# Designing a minibinder against a blue copper domain

The target is a blue (type 1) copper domain-containing protein from a Thermoleophilaceae bacterium.

Target sequence: MRRLPPLALLAGILAGCGGGGDDEPGRTLSVEAGAPVPVSAKEYSFDPKTIIVASPGPVLFMLKNEGGLAHDLTVTKDGKELGGVAAFAGRGKTKGGAVELPPGEYEFVCSVGDHEQLGMKGKLRVR

Starting binder: QSYDLDWDPEDPRFKAAVAAFSREQHRVWLAAGGDQARFERDLFRLVRRFQRNGISLTIEVRHLQ

In silico complex, binder last:
Amino acid sequence: MRRLPPLALLAGILAGCGGGGDDEPGRTLSVEAGAPVPVSAKEYSFDPKTIIVASPGPVLFMLKNEGGLAHDLTVTKDGKELGGVAAFAGRGKTKGGAVELPPGEYEFVCSVGDHEQLGMKGKLRVR
Amino acid sequence: QSYDLDWDPEDPRFKAAVAAFSREQHRVWLAAGGDQARFERDLFRLVRRFQRNGISLTIEVRHLQ
Repeated sequence: MRRLPPLALLAGILAGCGGGGDDEPGRTLSVEAGAPVPVSAKEYSFDPKTIIVASPGPVLFMLKNEGGLAHDLTVTKDGKELGGVAAFAGRGKTKGGAVELPPGEYEFVCSVGDHEQLGMKGKLRVR
Repeated sequence: QSYDLDWDPEDPRFKAAVAAFSREQHRVWLAAGGDQARFERDLFRLVRRFQRNGISLTIEVRHLQ
């Protein structure tokens, strides 16, 4: 009786599949030095959810809005907003933004409304 | 207009222009070698060069200080 069997969970860690959980970390994108970083946004996620940039310096994000709401891409570290792509609406539109980043571990979030709290975030590593 | 570039994100010409700008931005940063004023000056010239060649991208560049 101490074990909780997964009953009707269509999504759940209890399924035990290596790549099959509903809250999988998503796709990882690695980019070469000087390459742009394409990111897609929709309610309420980014694709990719993990980005690895091979060199410090200015990182150009190209954000495609595939959703119906406004979205942004804001790079953060230790609670500080460092820049990114300003918020915009329009399904299928793409805008860019660059952030100069030293080597380190960062997060990127959608800072529109409560989208971050709804799970709209990802991880960024600059080597 | 809301997307003043009026470009299809899948257009190979715009993809090539974005890639070229990203490479040149990185090159300019490397060449500046930590001299922020030089980087900003050379980046400004780079942006103007892309605009003069009819490649108009809305790109915000922010510095981490």

All structures and outcomes here are computed predictions, and none has been tested by experiment.

## Helix 1

The binder's Q25, in helix 1, rests against target P58. What does the mutation Q25M do?

Prediction: The variant is predicted to bind better and becomes the template. The pose shifts, M25 reaches target L60 and A98 as well as P58, and binder F21 meets target L60. A flexible, nonpolar side chain probably suits this hydrophobic patch better than an amide.

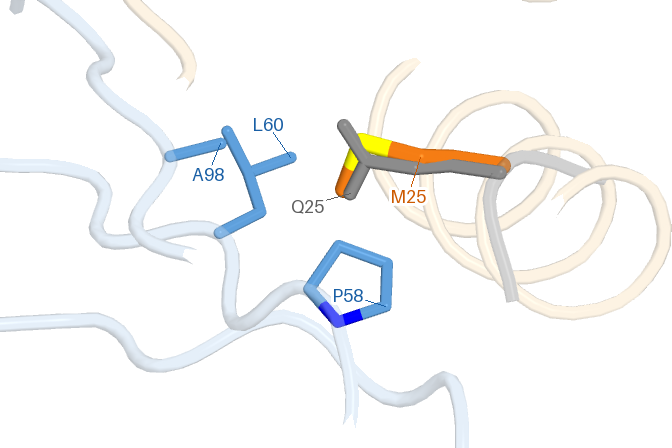
Q25M beside target P58, L60 and A98, with the old side chain gray, the new one orange and target residues blue. The close-ups each come from a single predicted structure, whose polar contacts are dashed; the description keeps to bonds found in a majority of the models.

Binder S22 hydrogen-bonds to the backbone of target G34 and lies against P36 and L60. How does S22L fare?

Prediction: It is far inferior by the score, and no reliable pose emerges. Leucine cannot make the hydroxyl's hydrogen bond and is probably too large to sit so near the target backbone.

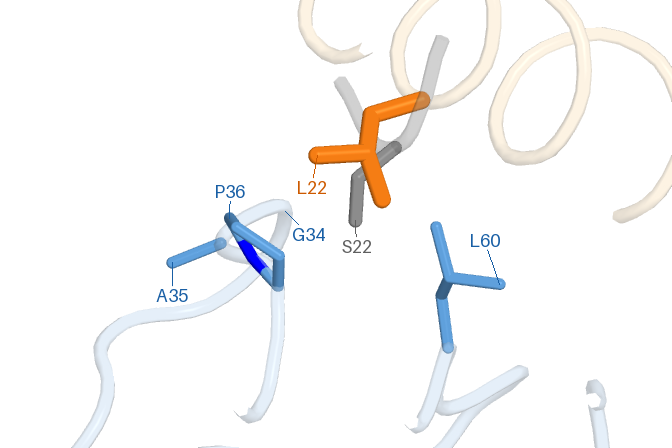
S22L with target G34, A35, P36 and L60.

## Strand 2 and the C-terminal tail

In the binder's tail, H63 touches and hydrogen-bonds to target E100. What follows from H63N?

Prediction: Predicted binding is essentially unchanged, so the template stays. N63 only grazes E100, suggesting that the histidine's bond contributes little.

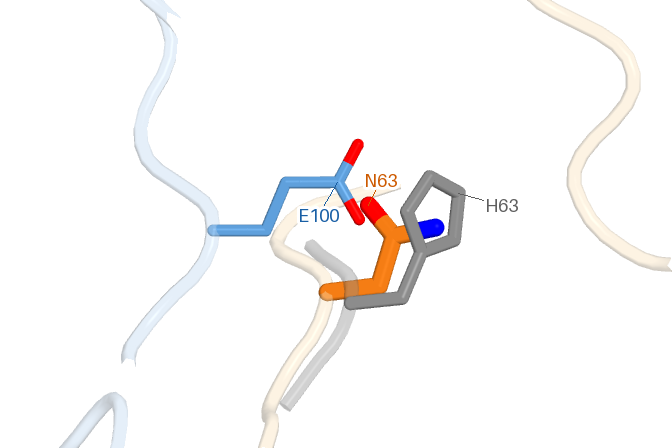
H63N near target E100.

Binder L57, in strand 2, leans on target M62. What happens with L57A?

Prediction: The score hardly moves. A57 has no lasting target contact, the H63 bond disappears, and binder L64 leaves target L82, while binder I59 settles against target G96. The leucine appears dispensable.

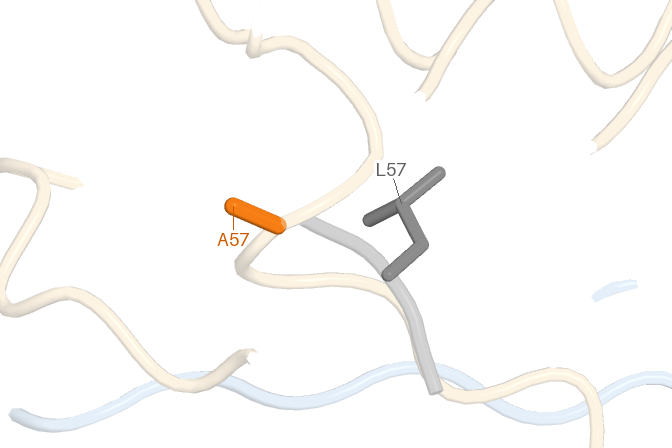
L57A, with the old binder overlaid on the new pose and no target residue close enough to draw.

Binder E60 brushes target G84, A98 and V99. How does E60V compare?

Prediction: It is level with the template. V60 makes a backbone hydrogen bond with target A98, and H63 loses its bond. Valine suits strands, but backbone pairing needs no particular side chain, which may explain the tie.

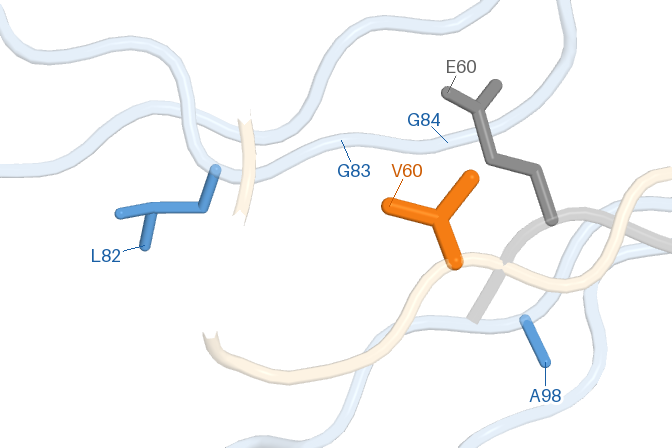
E60V with target L82, G83, G84 and A98.

Next along the binder, V61 lightly touches target A98. What about V61M?

Prediction: The variant is expected to bind about as well. M61 finds no consistent partner on the target, so its extra length seems to go unused. The H63 bond is again absent.

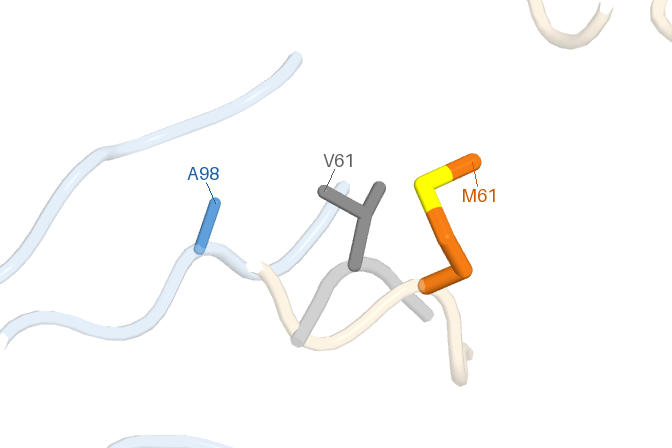
V61M near target A98.

## Around target E100, L82 and L60

From the binder's helix 2, Q36 hydrogen-bonds to target E100. What is the effect of Q36L?

Prediction: This variant is inferior by the score. L36 makes no stable target contact and binder F21 leaves target L60, although binder L5 picks up target T94. The likely cost is depriving the E100 carboxylate of a hydrogen-bond donor.

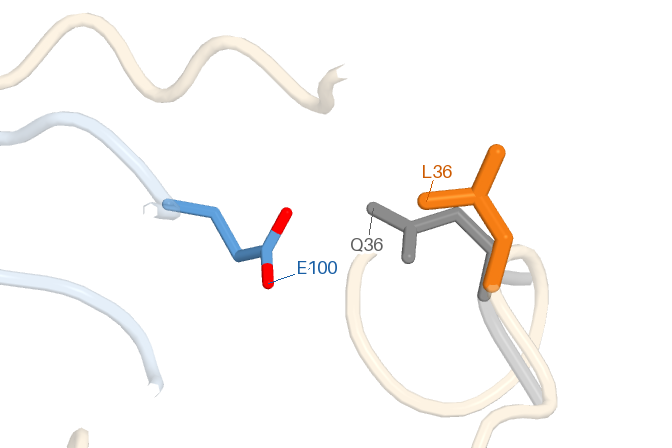
Q36L near target E100.

Binder L64 sits against target L82 and P102. Where does L64V land?

Prediction: It ties with the template. The pose shifts, yet V64 keeps both contacts, so a shorter nonpolar side chain seems sufficient.

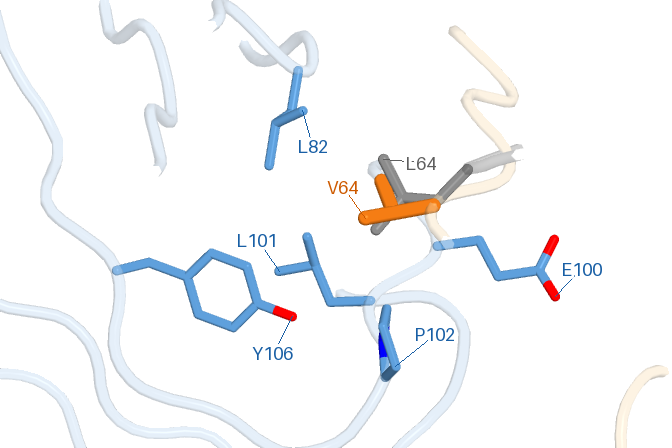
L64V with target L82, E100, L101, P102 and Y106.

The ring of binder F21 lies on target L60. What comes of F21W?

Prediction: The variant is predicted to bind worse. W21 still touches target L60, binder L5 gains target T94 and K95, and H63 loses its bond. These contacts do not explain the decline, though the larger ring may fit less comfortably.

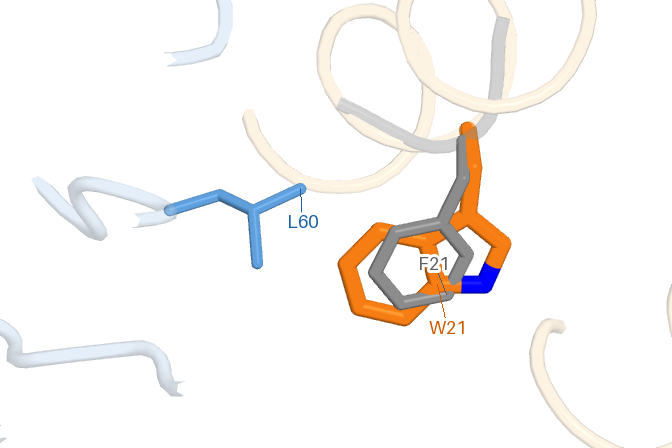
F21W beside target L60.

## Strand 2 and its neighbors

Binder T58 skims target G96 and G97. Does T58K change anything?

Prediction: By the score, very little. K58 skims the same glycines, and the H63 bond drops out. Glycines offer lysine no opposite charge to pair with.

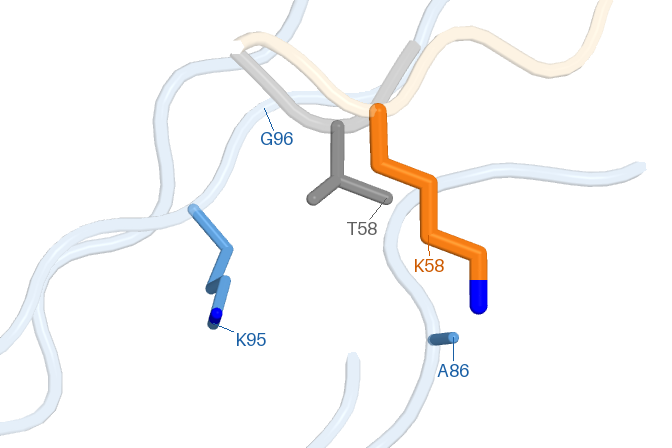
T58K with target A86, K95 and G96.

Return to binder E60, with its faint contacts to target G84, A98 and V99. What does E60S do?

Prediction: Expected binding stays about the same. S60 remains in marginal contact with A98 and V99, while binder F21 leaves target L60. With glutamate, valine and serine all comparable, this side chain seems to matter little.

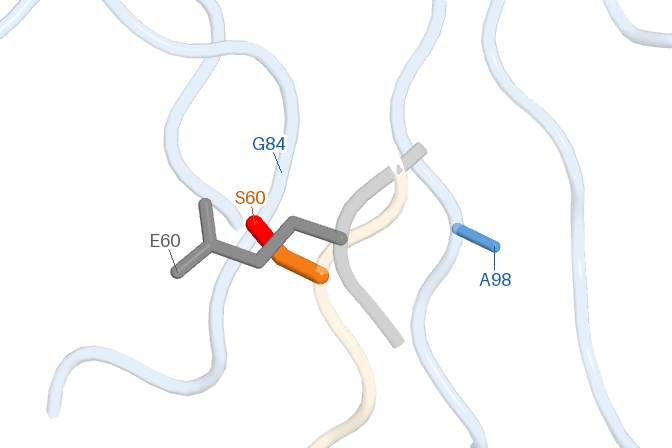
E60S near target G84 and A98.

Consider binder L57 again, resting on target M62. How does L57F perform?

Prediction: It is neither superior nor inferior by the score. F57 holds no steady contact with the target, and binder F21 loses target L60. Like alanine, phenylalanine gives up M62 at no apparent cost.

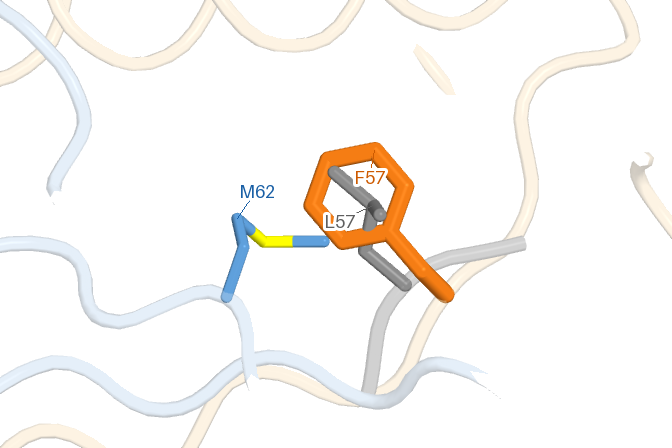
L57F near target M62.

## Helix 1 and the target's P58–L60 strand

Binder M25 nestles among target P58, L60 and A98. What happens with M25F?

Prediction: The variant is predicted to bind far worse, and the complex cannot be modelled with confidence. Hydrophobicity alone seems insufficient. Glutamine and methionine are slender and flexible, whereas a rigid ring probably crowds the site.

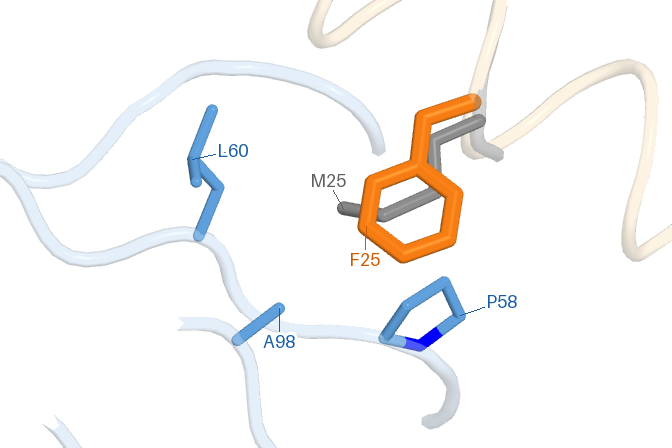
M25F with target P58, L60 and A98.

Out in the binder's tail, L64 contacts target L82 and P102. How does L64Y do?

Prediction: The score is much the same. In a shifted pose, Y64 keeps L82 but not P102, and binder F39 meets target E100. The tail apparently accommodates side chains of quite different sizes.

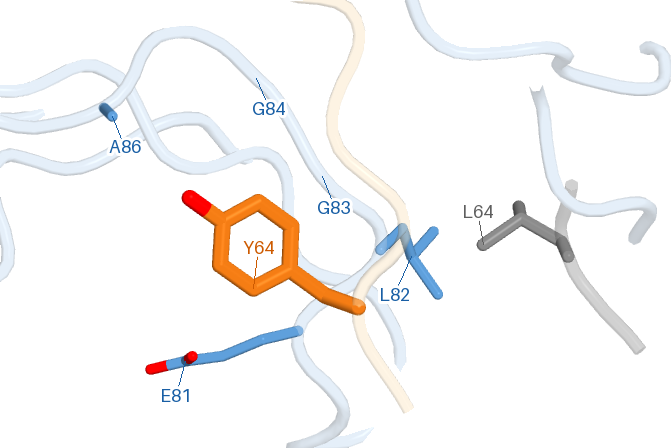
L64Y with target E81, L82, G83, G84 and A86, the old binder overlaid on the new pose.

Binder W29 covers target P56, G57 and P58 and hydrogen-bonds to E100. What results from W29R?

Prediction: It is far inferior by the score. R29 forms a salt bridge with target E100 and keeps P58, but loses P56 and G57. Binder Q36 and H63 lose their bonds to E100, while I59 gains target A98. The charge pair probably cannot replace an indole that both covers a broad surface and donates a hydrogen bond.

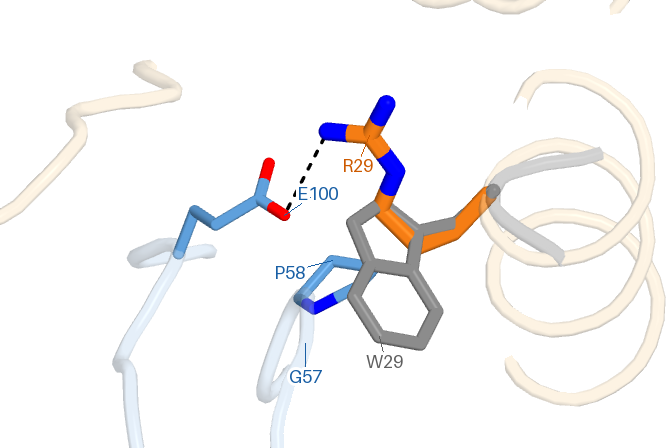
W29R with target G57, P58 and E100, the old binder overlaid on the new pose.

## Along target G96–A98

Binder T58 makes only slight contact with target G96 and G97. What about T58Y?

Prediction: The variant is expected to bind much as the template does. Y58 adds just a glancing touch on target A86. Like lysine, it seems to find little to grip.

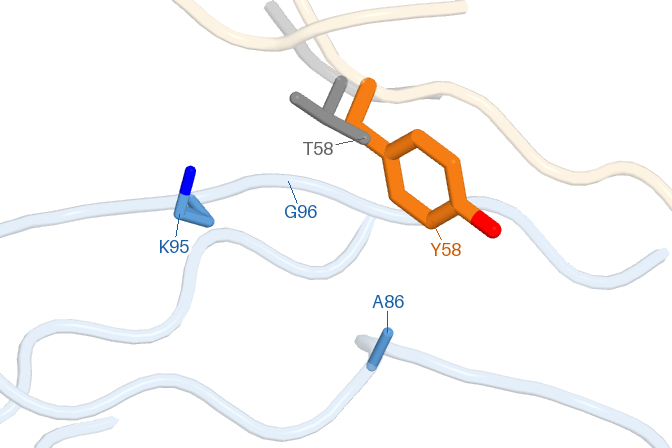
T58Y near target A86, K95 and G96.

Binder I59 grazes target L60, G96, G97 and A98. What does I59V change?

Prediction: The two designs are comparable by the score. V59 retains only a light touch on A98, so the other contacts were probably worth little.

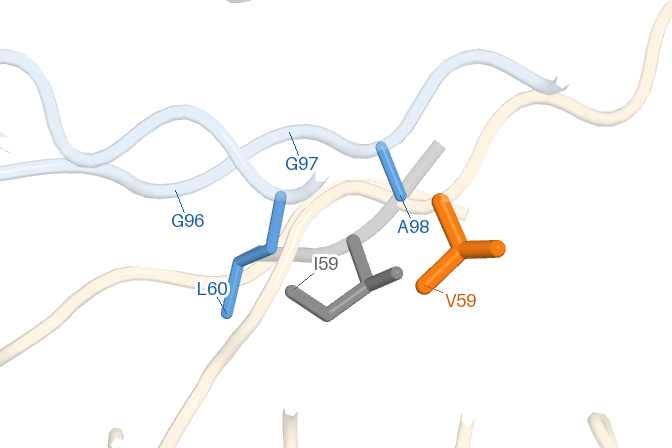
I59V with target L60, G96, G97 and A98.

## The N-terminal strand and loop

In a binder loop, P9 lies against target K64 and T94. How does P9D fare?

Prediction: There is no appreciable change in predicted binding. D9 forms a salt bridge with target K64 but loses T94. The two effects may cancel, or water may weaken a charge pair at the rim.

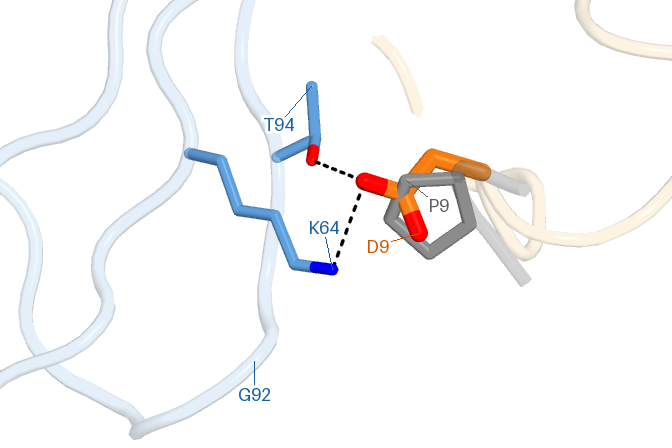
P9D with target K64, G92 and T94.

Binder W7, in strand 1, has no persistent contact with the target. What does W7F do?

Prediction: The variant is predicted to bind far better and becomes the template. The pose shifts and F7 packs against target M62. Binder Q1 touches target E100 and bonds with it backbone to backbone, and S2 hydrogen-bonds to the backbone of target G84. Binder F21 and M25 leave target L60, and the H63 bond goes. The smaller ring probably lets strand 1 settle against the target, so the benefit may extend well beyond one contact.

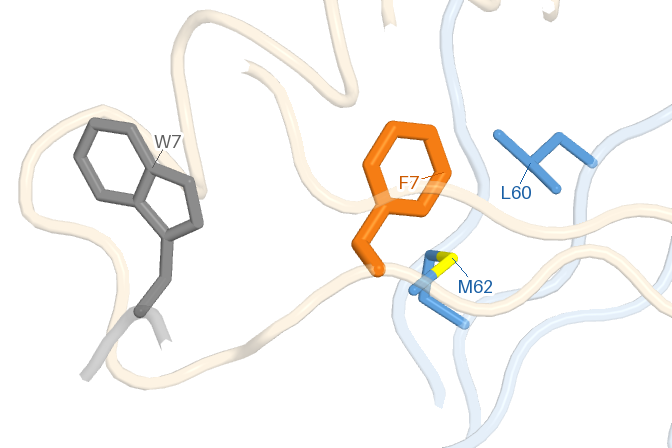
W7F with target L60 and M62, the old binder overlaid on the new pose.

## The complex as a whole

The best design carries Q25M and W7F. It is far superior to the start by the score, and its interface is modelled with confidence.

Final binder: QSYDLDFDPEDPRFKAAVAAFSREMHRVWLAAGGDQARFERDLFRLVRRFQRNGISLTIEVRHLQ

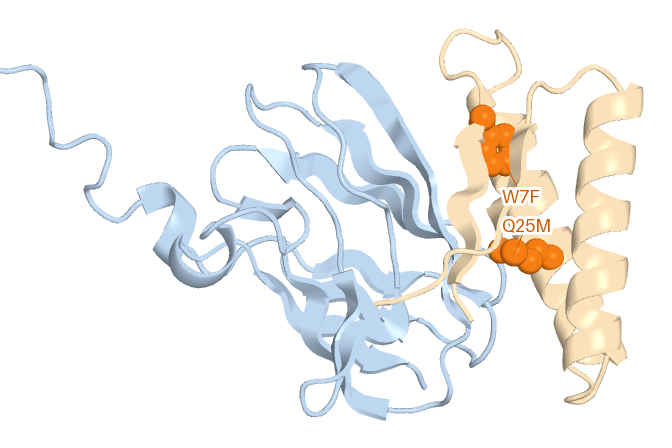
The final complex, with the target pale blue, the binder pale orange and the side chains that differ from the start as orange spheres.

## What this target wants

The predictions favor a binder strand paired along target G96–E100. Strand 2 and the tail supply this pairing at the start. In the final design it comes from binder Q1, Y3 and L5, with further hydrogen bonds from S2 and D6.

They also favor nonpolar cover for the neighboring surface. Binder F7, F14 and V18 meet target M62, L5 meets target L60, and M25 and F39 meet target P58. Of these, only positions 7 and 25 were varied: phenylalanine is preferred to tryptophan at 7, and flexible methionine does best at 25.

Three binder positions appear to need a hydrogen-bond donor: small S22 for the backbone of target G34, and broad W29 and polar Q36 for target E100.

The predictions argue against extra bulk at binder positions 21, 22 and 25, leucine at 36, and trading the indole at 29 for a charge. The mutations tried at binder positions 9, 57–61, 63 and 64 make little difference, though all were assessed before W7F rearranged the interface.